The binder covers a mixed surface on its target, a bacterial Activator of Hsp90 ATPase homologue 1/2-like C-terminal domain-containing protein. Strands bearing aromatic side chains, loops with several acidic residues and a stretch of helix make up the site.

Target sequence: MIKVQVTVNAPIQQVWESYNNPSEIQKWNFASEDWYCPHAESDFVVGGRFSSTMSAKDNSFSFDFSGHFTEIIPDEKLAYHIEDGRNVVVLFSTIGKETHIDCSFEPEHENPEALQQEGWQAILNNFKSYVENKS

The starting design is a 64-residue minibinder with three helices: QPEPEPSPAELERMVRLLRSPTAVDHMEQAIRNSPRLRGWSREQQQEIIERLRRLIQEEHEREQ

Predicted starting complex, target first:
Amino acid sequence: MIKVQVTVNAPIQQVWESYNNPSEIQKWNFASEDWYCPHAESDFVVGGRFSSTMSAKDNSFSFDFSGHFTEIIPDEKLAYHIEDGRNVVVLFSTIGKETHIDCSFEPEHENPEALQQEGWQAILNNFKSYVENKS
Amino acid sequence: QPEPEPSPAELERMVRLLRSPTAVDHMEQAIRNSPRLRGWSREQQQEIIERLRRLIQEEHEREQ
């Protein structure tokens, strides 16, 4: 599995809520200024479906990032399957007054692993910036 | 009406957009939804996907 991580200067309950709340997901679930997230929805229970719509700002491309939850432990663990079957595990832990996020995901085989890691890390970095600047 | 083949400048723009985080993982859906490309045959769409993947990988390798 490929791993990405970040430490967010916020309490774990706030980080957990911002990570999983669809109205907030729309504000951080991209990492390029050419993209935005016009829609996000989540049935936040084990077996529930989530979907975020990603769109290029010039309207040239769009796709849905979708899947279903396999495990939810509030403030500790989120696990899900992406619609293509890949497993993702997101772990949350407290470090002092901050929250550490460890995300592990199964690689797909069409693209280099380094490119995949860079992409997922960039989104997680954007999440950190969003949480730390929304006060 | 099918759109003409993308110019080199259009391909560069597509590469920049589609190498974006998670877009590269969803390239098939992105191409099928594209107003520019959704009228193409499935075979033409697969060919452009493969070309874009190669271009994205080549660009990434040059940045290493």

All structures and effects on binding described here are computed, and none is measured. Each mutant is made from, and compared with, the best design so far, called the reference. Mutations are always in the binder, and target residues are labelled as such.

## Mutant 1: D25I

Problem: D25, in helix 2, forms a salt bridge with target R86 but lies near the like charge of target E108. How does isoleucine fare here?

Solution: The mutant ranks lower and is dropped. I25 lies against target F63, F65, W120 and I123, while P21 loses target G119 and I123. The hydrophobic gains apparently do not repay the lost salt bridge and altered loop contacts.

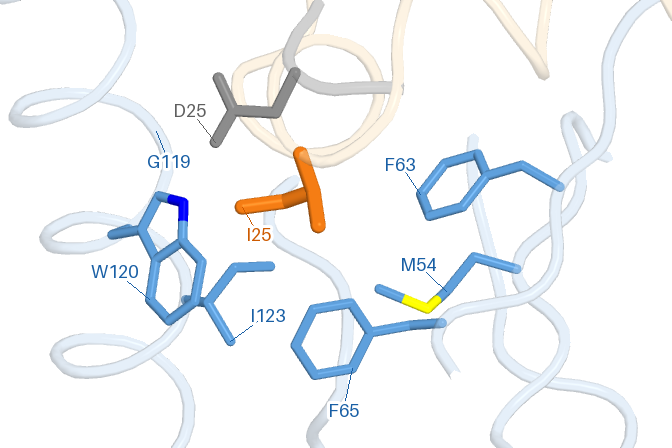
D25I, with the old binder laid onto the new pose, shows the old side chain in gray, the new in orange, and target residues including F63, F65 and W120 in blue. Dashes in these pictures mark polar contacts in a single prediction; the text goes by what most predictions agree on, which may be fewer bonds.

## Mutant 2: H26N

Problem: H26, in helix 2, rests on target F63 and F65. What does the smaller asparagine do?

Solution: The modelled interaction gets stronger, and H26N enters the reference. N26 keeps only target F63, and both the D25 salt bridge and the hydrogen bond from S20 to target W35 disappear. These losses do not explain the gain.

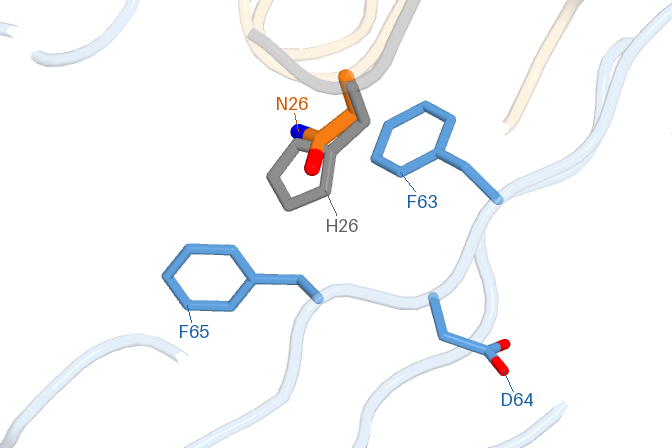
H26N is shown beside target F63, D64 and F65.

## Mutant 3: R19Y

Problem: R19, in helix 1, only grazes target L115. What follows from R19Y?

Solution: The mutant scores far below the reference. Y19 settles against target L115, but S20, P21 and A23 lose their packing with target W35, I123 and F63, respectively. Accommodating the ring may disturb the neighbouring loop.

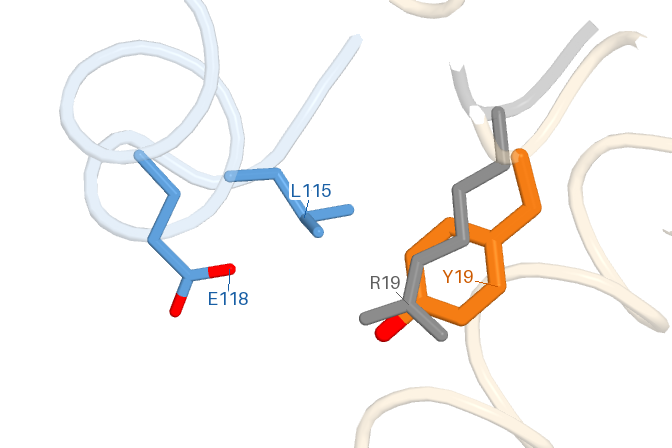
R19Y is shown with target L115 and E118.

## Mutant 4: L17N and N33S

Problem: L17, in helix 1, touches target D34 and F61 and makes a backbone hydrogen bond to target W35. N33, in helix 2, hydrogen-bonds to the backbone of target S62. How do L17N and N33S fare together?

Solution: The pair is predicted to be very damaging, and the binder can no longer be placed reliably. Losing leucine's hydrophobic surface or asparagine's reach could matter, but their effects cannot be separated.

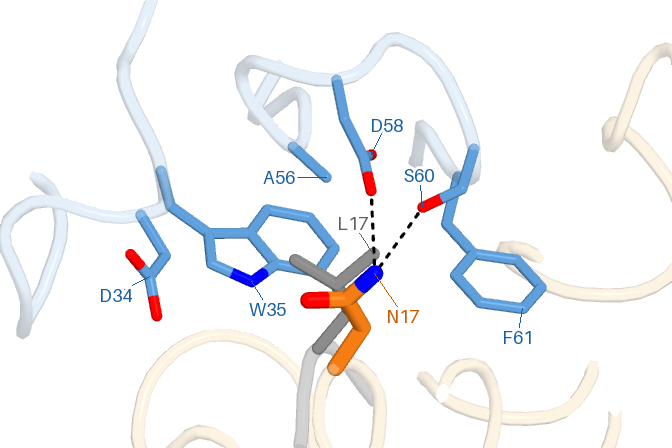
L17N is shown with target residues including D34, W35 and F61.

## Mutant 5: R53E

Problem: R53, in helix 3, lies against target E110 and forms a salt bridge with it. What does reversing its charge do?

Solution: The modelled interaction gets much weaker. E53 puts a negative charge beside target E110, and H60 loses its hydrogen bond to target E118. Attraction turning into repulsion is the likely cause.

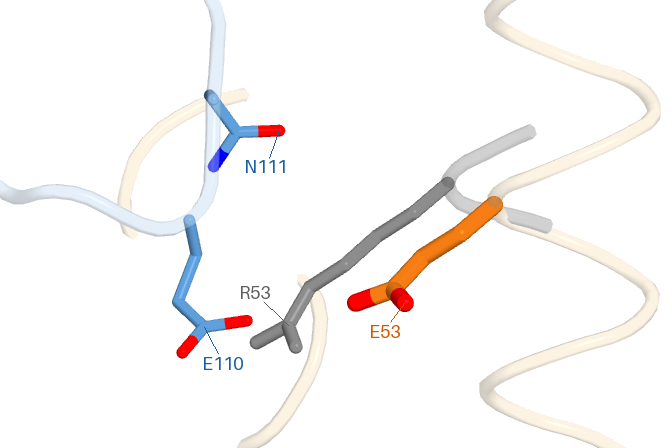
R53E is shown near target E110 and N111.

## Mutant 6: A30V

Problem: A30, in helix 2, sits against target F61. How does the larger valine compare?

Solution: A30V is computed to be unfavorable, although V30 reaches target F63 as well as F61. The contacts offer no clear cause. A branched side chain may fit this spot less comfortably, and valine generally suits helices less well than alanine.

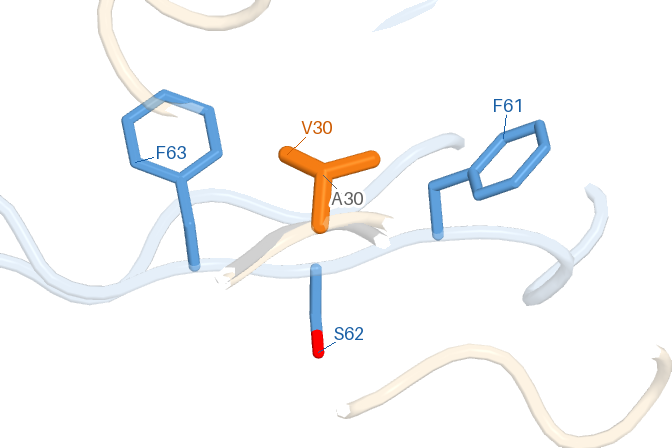
A30V is shown beside target F61, S62 and F63.

## Mutant 7: A23F

Problem: A23, in helix 2, contacts target W35 and F63. What happens when phenylalanine joins these aromatic rings?

Solution: The mutant ranks far lower. F23 adds target F61 and the D25 salt bridge returns, but P21 loses target I123. The ring may be too bulky for a space that suits a methyl group.

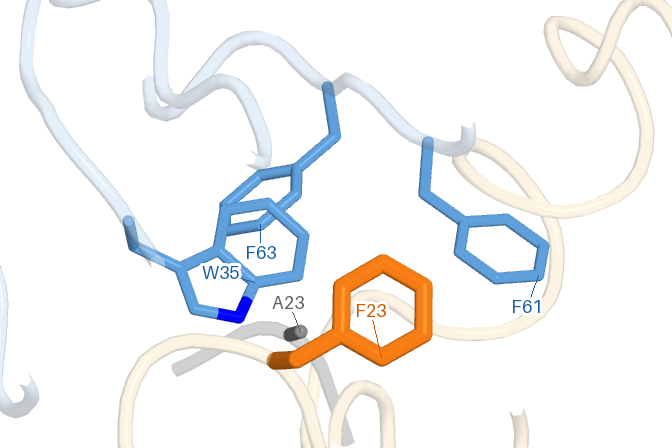
A23F is shown with target W35, F61 and F63.

## Mutant 8: R16Y and L17Y

Problem: In helix 1, R16 brushes target D34, while L17 contacts target D34, W35 and F61. What comes of tyrosine at both positions?

Solution: The pair scores far below the reference. Y16 hydrogen-bonds to target D34, and Y17 extends its packing to target W35, A56 and D58, while P21 again loses target I123. The added bulk may shift the binder, though neither tyrosine can be blamed alone.

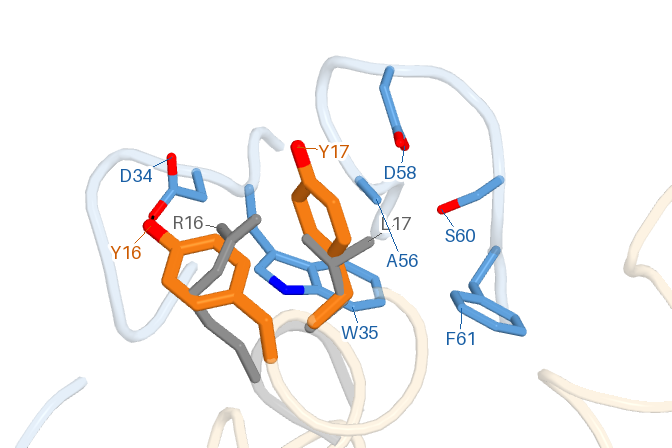
R16Y and L17Y are shown with target residues including D34, W35, D58 and F61.

## Mutant 9: P21R and S34W

Problem: P21, in a loop, touches target A31, G119, A122 and I123. S34, in the next loop, touches target F61 and hydrogen-bonds to the backbone of target S60. What do P21R and S34W do?

Solution: Together they are computed to be highly unfavorable. R21 only skims target A31 and G119, and W34 lies against target S60 and F61 without the hydrogen bond. Either loss could contribute.

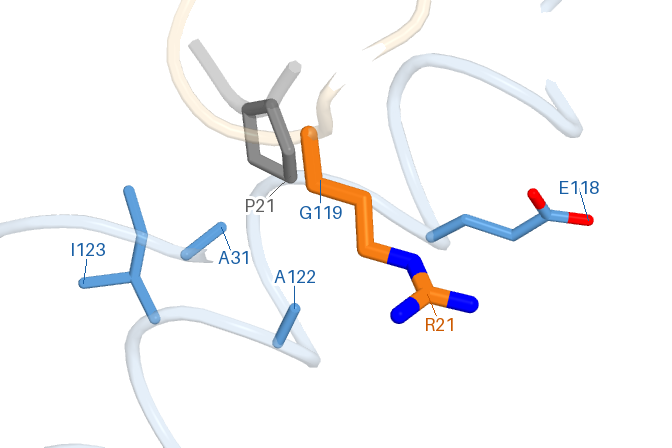
P21R is shown near target residues including A31, G119 and I123.

## Mutant 10: D25E

Problem: In the reference, which still carries only H26N, D25 hydrogen-bonds to target W120 and sits near target E108. What does lengthening this acid by one carbon do?

Solution: D25E is predicted to be advantageous and is carried forward. E25 keeps the hydrogen bond, restores the salt bridge with target R86 and packs against target E108 and Q116. The extra reach probably lets its carboxylate serve both polar partners.

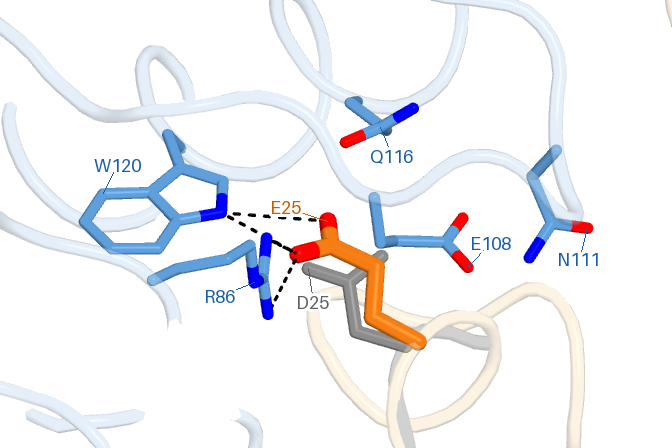
D25E is shown among target R86, E108, N111, Q116 and W120.

## Mutant 11: R19Y

Problem: With E25 in place, R19 still has only glancing contact with target L115. How does R19Y fare in this setting?

Solution: The modelled interaction again gets much weaker. Y19 hardly reaches target L115, while S20 loses its hydrogen bond to target W35, and P21 and A23 lose target I123 and F63. The recurring losses suggest a disturbed loop.

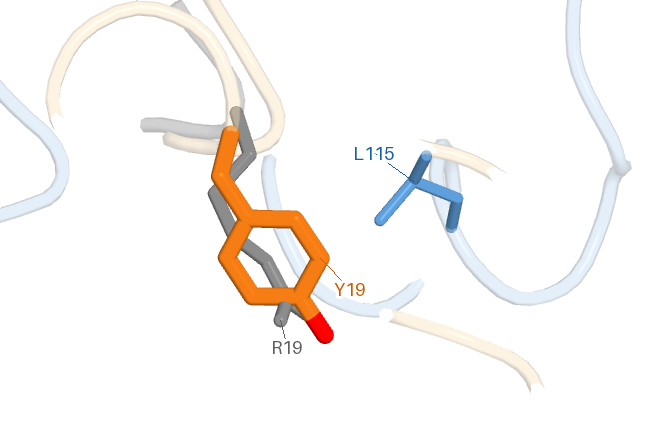
R19Y is shown beside target L115.

## Mutant 12: E25Y and L37K

Problem: E25 bonds with target R86 and W120, and loop residue L37 lightly touches target F61. What is the effect of E25Y with L37K?

Solution: The mutant ranks far lower, with no dependable bound arrangement. Removing the carboxylate is a plausible cause, but L37K may share the responsibility.

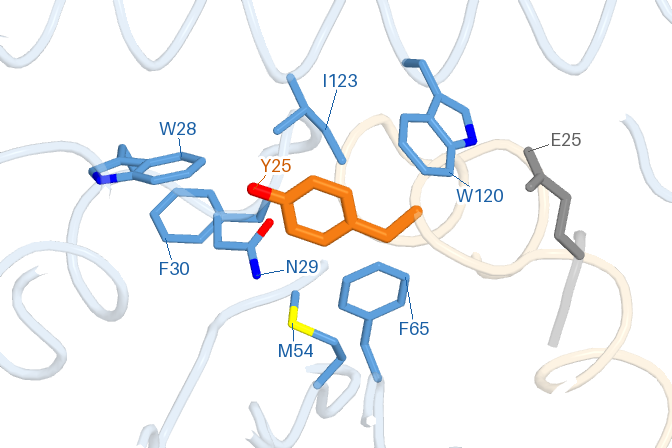
E25Y, laid onto the earlier design's pose, is shown with target residues including F30, F65 and W120.

## Mutant 13: P21G and H60F

Problem: Loop residue P21 rests on target A31, G119 and I123. H60, in helix 3, touches target L115 and hydrogen-bonds to target E118. How do P21G and H60F fare together?

Solution: The pair scores above the reference, and both are kept. F60 covers target A114, L115 and E118, while G21 makes little contact. R19 gains a salt bridge with target E118, S20 switches from target W35 to S32, and T22 meets target W120. Better hydrophobic packing, a more flexible loop or both may be responsible.

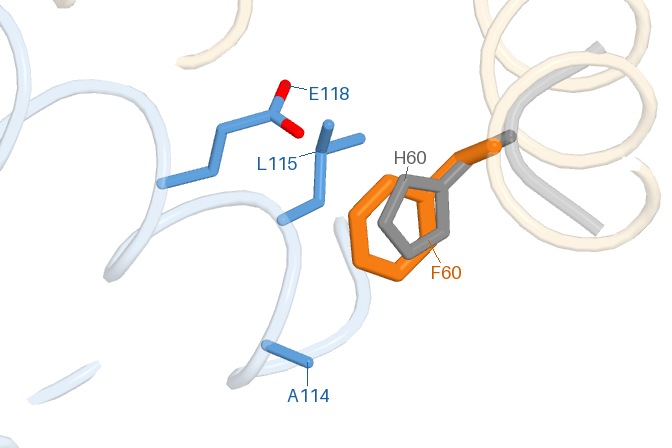
H60F is shown against target A114, L115 and E118.

## Mutant 14: R19Y and E50D

Problem: R19 now pairs with target E118, whereas E50, in helix 3, has no lasting contact with the target. What results from R19Y with E50D?

Solution: The combination is computed to be unfavorable. Y19 touches target L115 and hydrogen-bonds to target E118, while I56 loses target L115. Giving up the salt bridge may add to tyrosine's apparent tendency to disrupt other contacts, but the effect of E50D is not isolated.

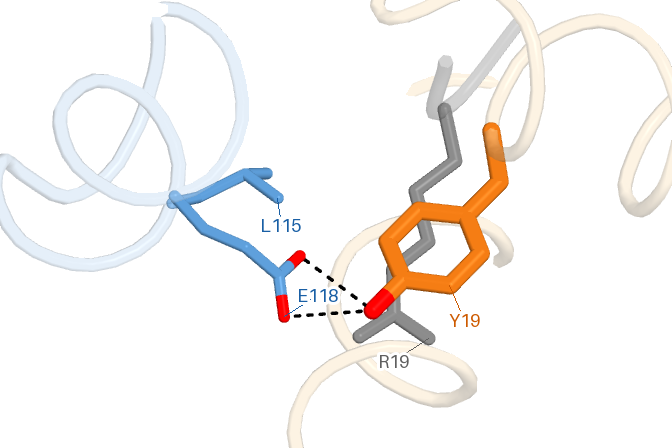
R19Y is shown next to target L115 and E118.

## Mutant 15: V24A

Problem: V24, in helix 2, touches target N111 and L115 and makes a backbone hydrogen bond to the former. What does trimming it to alanine do?

Solution: V24A is predicted to be tolerated, ranking about level, and the reference keeps valine. A24 loses the packing but retains the backbone bond, suggesting that the extra methyl groups contribute little.

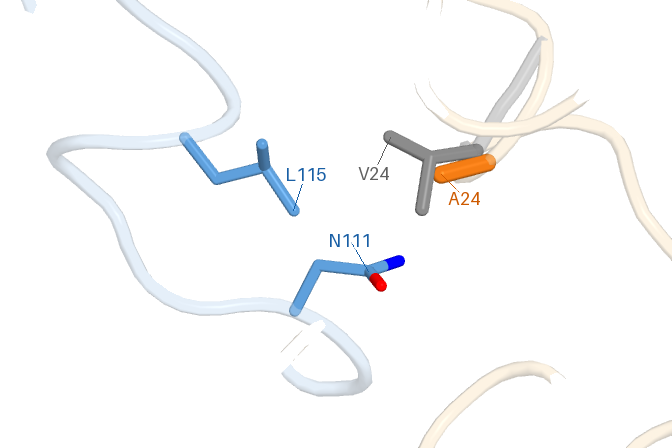
V24A is shown with target N111 and L115.

## Mutant 16: E25N

Problem: E25 bonds with target R86 and W120 and lies against target E108 and Q116. How does a shorter, neutral amide compare?

Solution: The modelled interaction gets weaker. N25 keeps only target E108, while R16 loses a salt bridge with target D34 and T22 loses target W120. Asparagine probably lacks the charge and reach to replace glutamate.

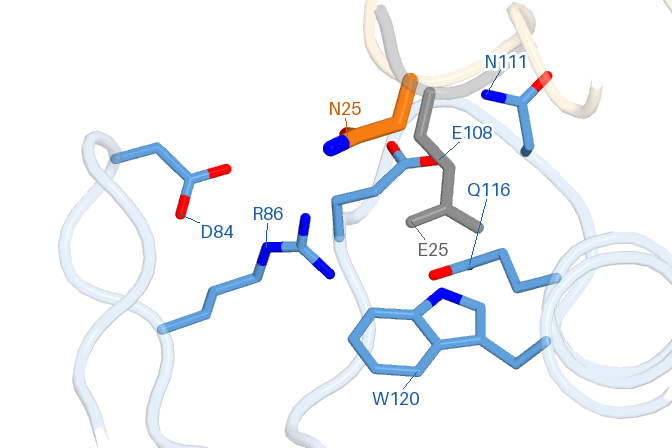
E25N is shown among target residues including R86, E108 and W120.

## What this target wants

The best design carries P21G, D25E, H26N and H60F, and ranks far higher than the start, with a confidently predicted interface: QPEPEPSPAELERMVRLLRSGTAVENMEQAIRNSPRLRGWSREQQQEIIERLRRLIQEEFEREQ

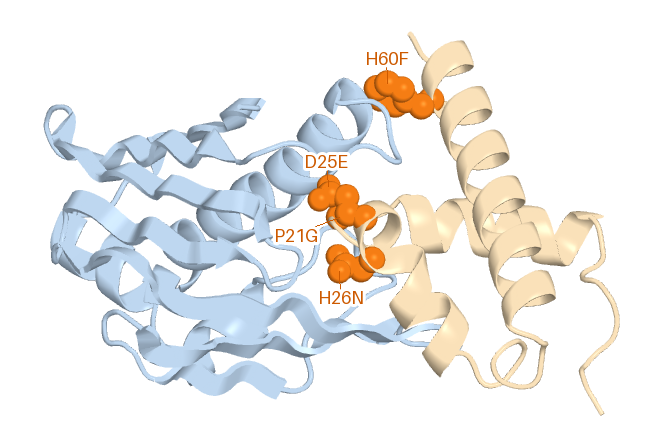
The final complex shows the target in pale blue and the binder in pale orange, with side chains that differ from the start as orange spheres.

The predictions favor a hydrophobic cover for target F61, supplied by binder M14, L17, L18, A30 and I31. Positions facing the target's aromatic rings do best with compact side chains: alanine at 23 and 30, and asparagine over histidine at 26. Binder Q29, N33 and S34 line this patch with hydrogen bonds to the target backbone, though none is tested alone.

Around the patch, the predictions favor matched charges: glutamate at 25 to reach target R86 and W120, arginine at 53 for target E110, and arginine over tyrosine at 19, near target E118. Phenylalanine at 60, against the target helix, and glycine at 21 are favored as a pair, while position 24 accepts valine or alanine.

They disfavor an acid at 53, the uncharged replacements tried at 25, and extra bulk at 23, at 30, or at 16 and 17 together. On this surface, a side chain that touches more of the target often gives a weaker modelled interaction, so each mutation is best judged along with what its neighbours lose.